Target, a PF11848 domain protein from Leptospira: MIIIADSSPLISLAIIKKLHLLDDIFQEIIVPFSVYEEIAQTDKKFSSTLQEWTKPYIKRCNNIEAFNAYKLSLGKGESEAIVLSKEFKNSILLLDDKKARKVAKLENQKVIGTIGILISAKDKGLISEIKSSLMLLEEHEIHLSKALIEKALQMTGE

Starting minibinder, 90 residues: MNYEDLSDEELAALNAAARKKVDPAIVAKIEEIVATAESEDELIVNFAAFAFDVMDDDEGTYSGNYSFRDVLYVYHYRKRQFRERRRRAQ

Co-folded model of the target and the binder:
Amino acid sequence: MIIIADSSPLISLAIIKKLHLLDDIFQEIIVPFSVYEEIAQTDKKFSSTLQEWTKPYIKRCNNIEAFNAYKLSLGKGESEAIVLSKEFKNSILLLDDKKARKVAKLENQKVIGTIGILISAKDKGLISEIKSSLMLLEEHEIHLSKALIEKALQMTGE
Amino acid sequence: MNYEDLSDEELAALNAAARKKVDPAIVAKIEEIVATAESEDELIVNFAAFAFDVMDDDEGTYSGNYSFRDVLYVYHYRKRQFRERRRRAQ
Repeated sequence: MIIIADSSPLISLAIIKKLHLLDDIFQEIIVPFSVYEEIAQTDKKFSSTLQEWTKPYIKRCNNIEAFNAYKLSLGKGESEAIVLSKEFKNSILLLDDKKARKVAKLENQKVIGTIGILISAKDKGLISEIKSSLMLLEEHEIHLSKALIEKALQMTGE
Repeated sequence: MNYEDLSDEELAALNAAARKKVDPAIVAKIEEIVATAESEDELIVNFAAFAFDVMDDDEGTYSGNYSFRDVLYVYHYRKRQFRERRRRAQ
């Protein structure tokens, strides 16, 4: 399975020091060129490390017309990710934005979020718990609703 | 609860009881995920994506008939069966 990553989930995984989970779960990682550009423009402590991490995975979409069409309502990174997901068989999109997730699902593309990666990693036995990661995301102003946290912990038995 | 700590007999009984209560559409989706998965990793990822979206989009629509834990018993039973079938095929 190929994972095609948006910038926001990559930043979240970098914050919690769990980028390696993508290598552990997926056979191939694709970072859209637009996502790499967004990360490069981010003025955060993690951005240089994350830029280096993403470089071997960079790809550009071929269908420029579709890319331009999605950009009318979505960010560049999300738009290129959705186009790439149609260009690669057996792929899943890593998207956290609700609007982007809805568009991707309407296009019959598989979608998973950052919390879904953590749940999958625990279910696979790669990590022992997700609670500390969720708390760390909140500390870094990645807002998670109490209901969302409770449901995620229920899924993992925490 | 650590679902891996359940014996085969315990999980089978919990699954059987849960299937009597859980919405058939949810069971059918779990069956589709299991049937189309080419690996256990795909099964795990696709279920996490499905279950979390259902929970996020629902306003607590689980009536008094079943809980999300019942859904997890069905999932973990099918995952264990999937793992066993792949082990036998190798």

The site was a largely nonpolar patch of the target (F26, I112, I115, L148, M155) bordered by charges (K98, R101, K105, D123, K124). Binder helix 3 lay across it, while helix 4 met target D123, Q154 and M155. All structures and binding effects here are predictions, not experimental findings.

The first mutant combined V45E and Y75G. Binder V45 had rested against target M1 and F26, and Y75 had hydrogen-bonded to target D123. With both installed, the design was predicted to be an inferior binder. E45 turned to target I25 and formed a salt bridge with K124, while G75 made no lasting contact. The new ion pair probably could not repay the lost packing and hydrogen bond.

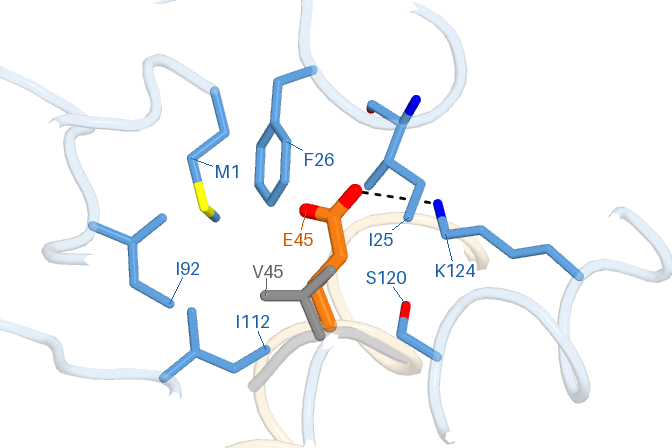
V45E near target M1, I25, F26 and K124, with the old side chain gray, the new one orange and target residues blue. Dashes in these pictures mark polar contacts in a single prediction; the description keeps to bonds found in a majority of the models.

E42I, N46V and R69L came next. Binder E42 had touched target M1 and hydrogen-bonded to N90; binder N46 had grazed target M1, I92 and K110, and R69 had grazed target Q154. All told, this mutant was computed to bind more weakly than the start. V46 and L69 settled against target K110 and Q154, respectively, but I42 lost the hydrogen bond and most of its packing, which may have outweighed those gains.

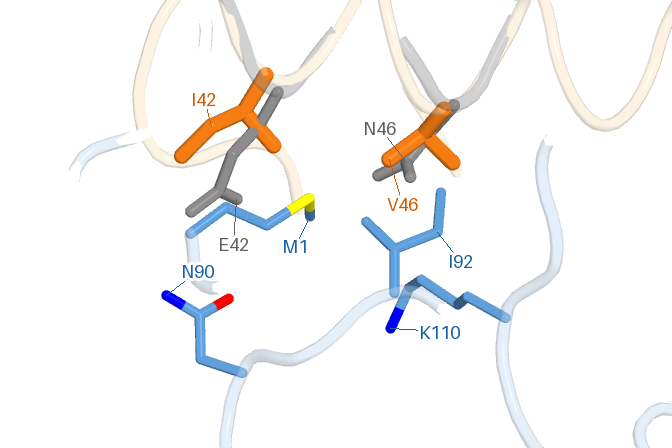
N46V and E42I beside target M1, N90, I92 and K110.

V45Y and F52W enlarged two binder residues: V45, beside target M1 and F26, and F52, against target I115 and L148. In predicted binding, the advantage went to the starting design by a wide margin. Both rings kept those partners and W52 added target I119, but binder D53 lost its salt bridge to target R101. The extra bulk may have kept helix 3 from seating well.

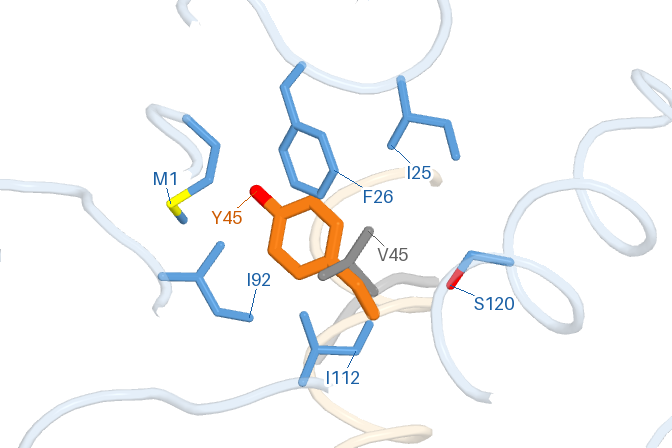
V45Y among target M1, F26, I92 and I112.

R19L was paired with D58E. Binder R19, in helix 1, had no persistent target contact, and loop residue D58 only brushed target K151. According to the structural model, the pair increased binding. L19 stayed off the interface, while E58 formed a salt bridge with target K98. Glutamate's longer reach was the likely explanation, although it was not tested alone. This mutant became the current lead.

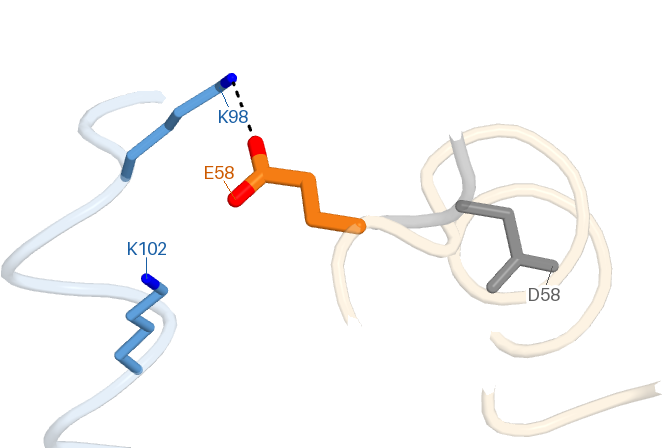
D58E near target K98 and K102, with the old binder overlaid on the new pose.

L19R restored the helix 1 arginine at a noncontacting position, and F68P replaced a helix 4 ring that had leaned on target M155. With these installed, the design was expected to be a superior binder. P68 met target Q154, and binder A48 and M55 gained contacts with target S120 and A152, respectively, suggesting that helix 3 sat more snugly. Both substitutions were carried forward.

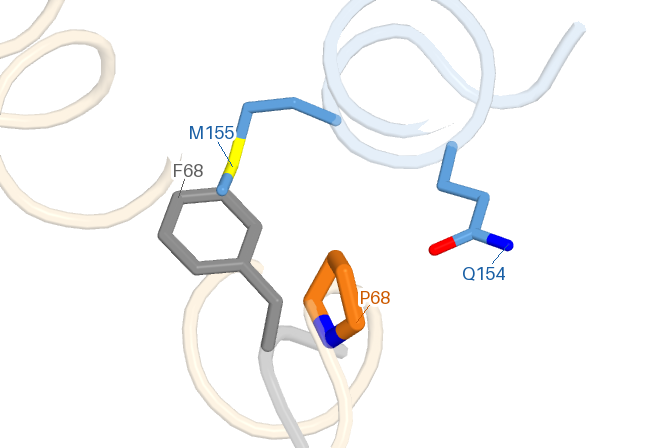
F68P beside target Q154 and M155.

The next mutant carried V45W and P68F, replacing the valine against target M1 and F26 and the proline against target Q154. Overall, it was modelled as binding more weakly than the current lead. W45 additionally reached target I92, I112 and S120, and F68 touched target K151, Q154 and M155. However, the binder shifted, and its I44 came away from target S120 and K124. The tryptophan plausibly made its contacts at its neighbors' expense.

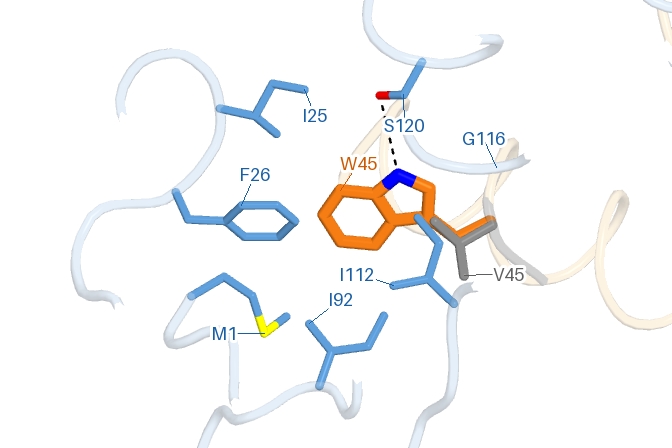
V45W among target M1, F26, I92, I112 and S120, with the old binder overlaid on the new pose.

P68F was then combined with N46R and L72A. Binder P68 had touched target Q154, N46 had skimmed target M1, I92 and K110, and L72 had rested on target M155. Against the current lead, the predicted advantage went to the mutant, and it was large. R46 only grazed target K110. F68 lay against target K151 and M155 and made a backbone hydrogen bond to Q154, while A72 still reached target M155. The binder's N-terminus also engaged, its M1 and Y3 hydrogen-bonding to the target backbone at G157 and Q154. The smaller residue at 72 may have made room for this arrangement, but no substitution was isolated. All three entered the current lead.

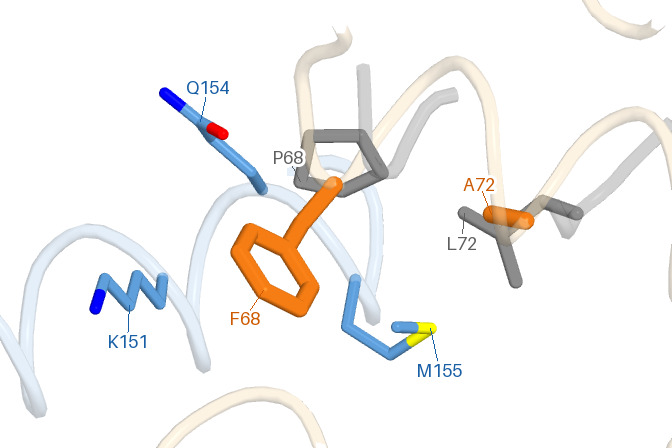
P68F and L72A around target K151, Q154 and M155.

Y3K, A48L and R69P followed. Binder Y3 had contacted target Q154, T156 and G157, A48 had nestled against target G116, I119 and S120, and R69 had touched target Q154. According to the model, the trio sharply decreased binding. No reliable bound arrangement emerged, so new contacts could not be assigned. Crowding by leucine and distortion of helix 4 by proline were both plausible causes.

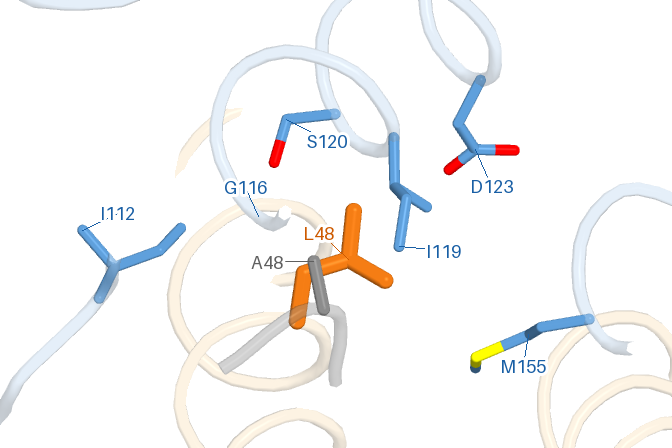
A48L with target G116, I119 and S120.

E42W and D56S removed two helix 3 acids, one touching target M1 and the other paired with target K98. With both in place, the design was predicted to be an equivalent binder, and it was not kept. W42 spread over target M1, N90, S91, I92 and K110, whereas S56 had no stable partner. Added packing may have offset the lost salt bridge.

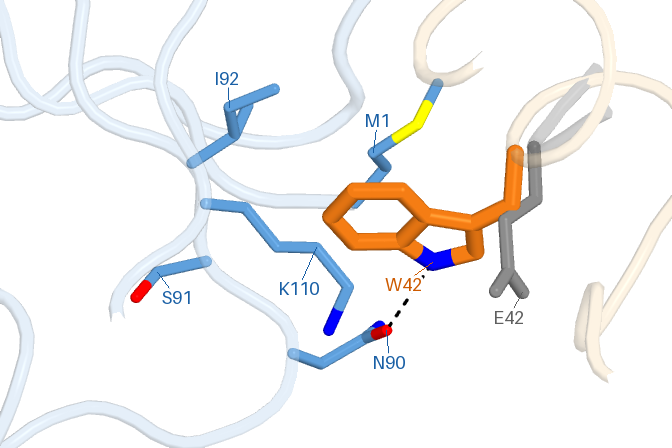
E42W beside target M1, N90, S91, I92 and K110.

F68Y and V71W altered two helix 4 residues that lay against target M155, with F68 also contacting target K151 and Q154. All told, the mutant's computed binding was weaker. Both new residues kept those partners, but binder A51 lost target M155 and binder R69 lost target Q154. Larger side chains perhaps overcrowded this corner.

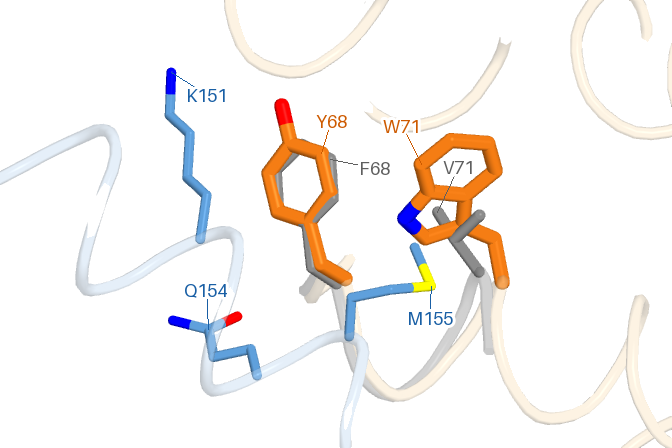
F68Y and V71W around target K151, Q154 and M155.

Y3T and F52E replaced the binder tyrosine along target Q154, T156 and G157 and the phenylalanine against target R101, I115 and L148. The predicted comparison with the current lead was a tie, and the lead stood. T3 disengaged. E52 formed a salt bridge with target R101 and hydrogen-bonded to the backbone of G113, I115 and G116, though it lay near the like-charged D96. Backbone amides suit a carboxylate, which may have compensated for the lost aromatic packing.

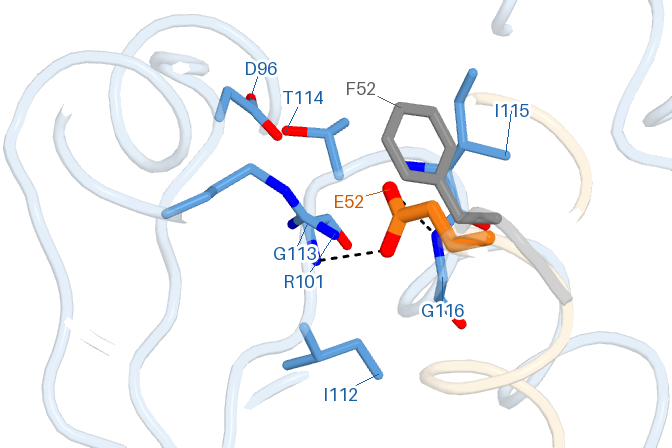
F52E among target D96, R101, G113, I115 and G116.

A25R in helix 2 and F82R in helix 4 changed binder residues with no sustained target contact. According to the structural model, they left binding essentially unaffected. Neither arginine engaged the target, consistent with their lying outside the interface, and neither was retained.

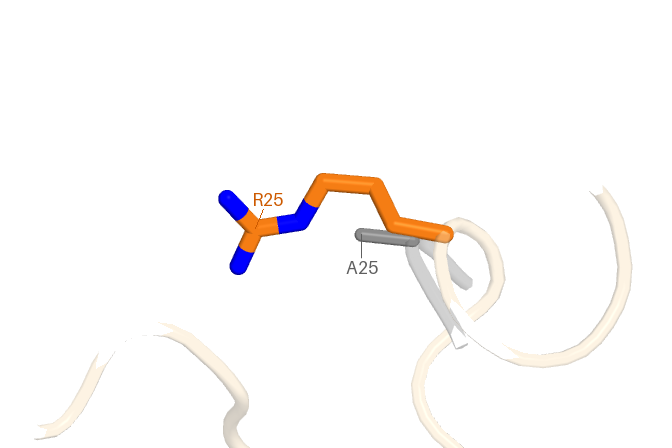
A25R, with no target residue near enough to draw.

F47L and F52I exchanged helix 3 rings for aliphatic side chains. F47 had touched target M155, and F52 had touched target R101, I115 and L148. With these installed, the design was predicted to be a far inferior binder. L47 lost contact, and I52 met only target I115 and G116. The smaller side chains probably left gaps, without the polar compensation that E52 had offered.

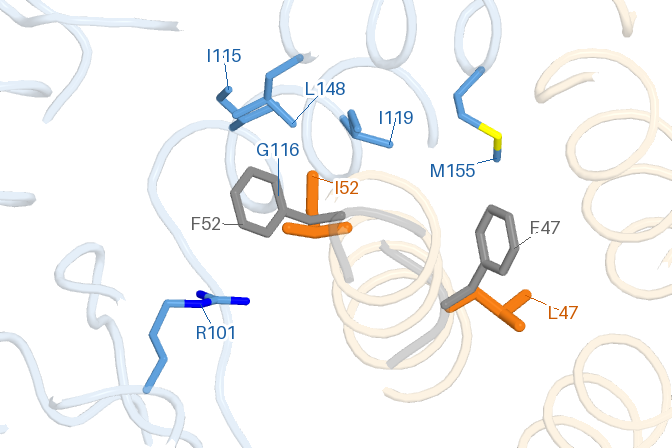
F52I and F47L near target R101, I115, G116, L148 and M155.

I44R was tried with Y66F. Binder I44 had lain against target S120, D123 and K124, while loop residue Y66 had no regular partner. On balance, the mutant was computed to bind about as well as the current lead, which was kept. R44 still touched target D123 and K124, despite sharing the lysine's charge, and F66 stayed clear. Arginine's aliphatic stem may have stood in for isoleucine.

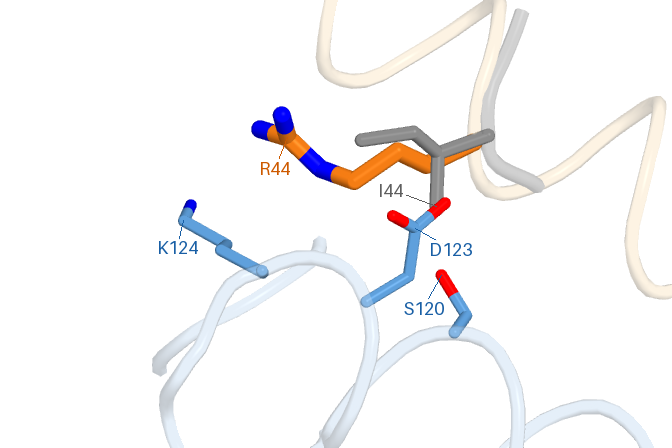
I44R beside target S120, D123 and K124.

A48M, F52M and K79R were made together. Binder A48 had faced target G116, I119 and S120, F52 had met target R101, I115 and L148, and K79 had paired with target D123. In modelled binding, the advantage went to the current lead. M48 traded target G116 for D123, M52 reached only target I115 and G116, and R79 kept the salt bridge. A poorer fit along helix 3 seemed the likeliest cause.

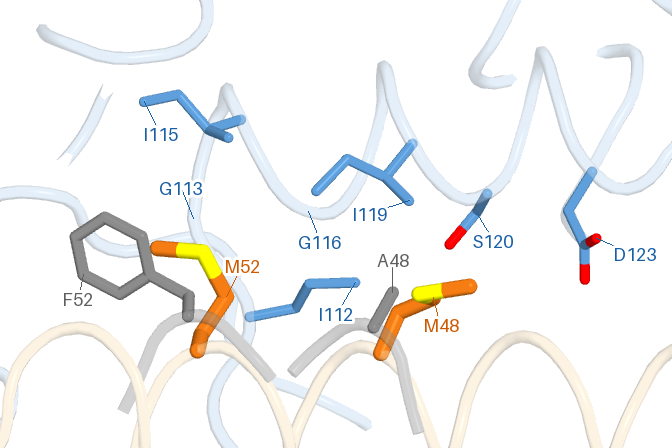
A48M and F52M near target I115, G116, I119, S120 and D123.

The best design overall was the seventh mutant, which differed from the start by N46R, D58E and L72A and was predicted to bind far better: MNYEDLSDEELAALNAAARKKVDPAIVAKIEEIVATAESEDELIVRFAAFAFDVMDDEEGTYSGNYSFRDVAYVYHYRKRQFRERRRRAQ

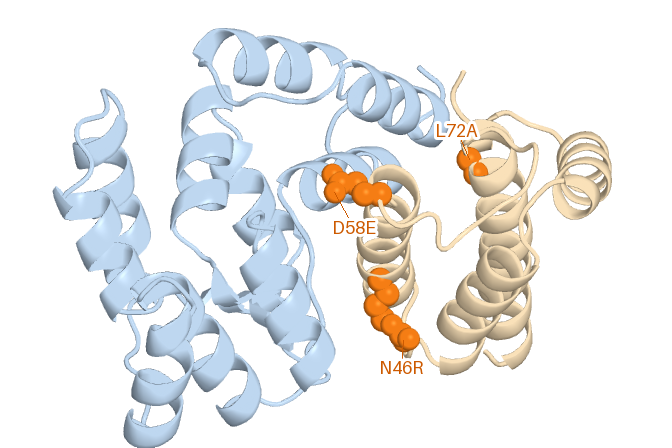
The final complex, with the target pale blue, the binder pale orange and side chains that differ from the start as orange spheres.

The predictions favored a closely fitted helix 3: compact V45 against target M1 and F26, small A48 against target G116, and aromatic F47 and F52 against target M155 and I115, respectively. Glutamate at 52, bonding to the target backbone, appeared to be a workable alternative. In helix 4, the preferred combination around target M155 was F68 with modest V71 and small A72, accompanied by N-terminal hydrogen bonds to the target backbone. At the rim, the favored design matched charges: binder D41 with target K124, D53 with R101 and K105, D56 and E58 with K98, and K79 with D123, which binder Y75 also hydrogen-bonded.

Because substitutions always came in groups, individual effects remain inferences. With that caution, the predictions argued against charge or large rings at binder position 45, added bulk at 48 or 71, tryptophan or aliphatic residues at 52, and helix-disrupting residues at 69 or 75.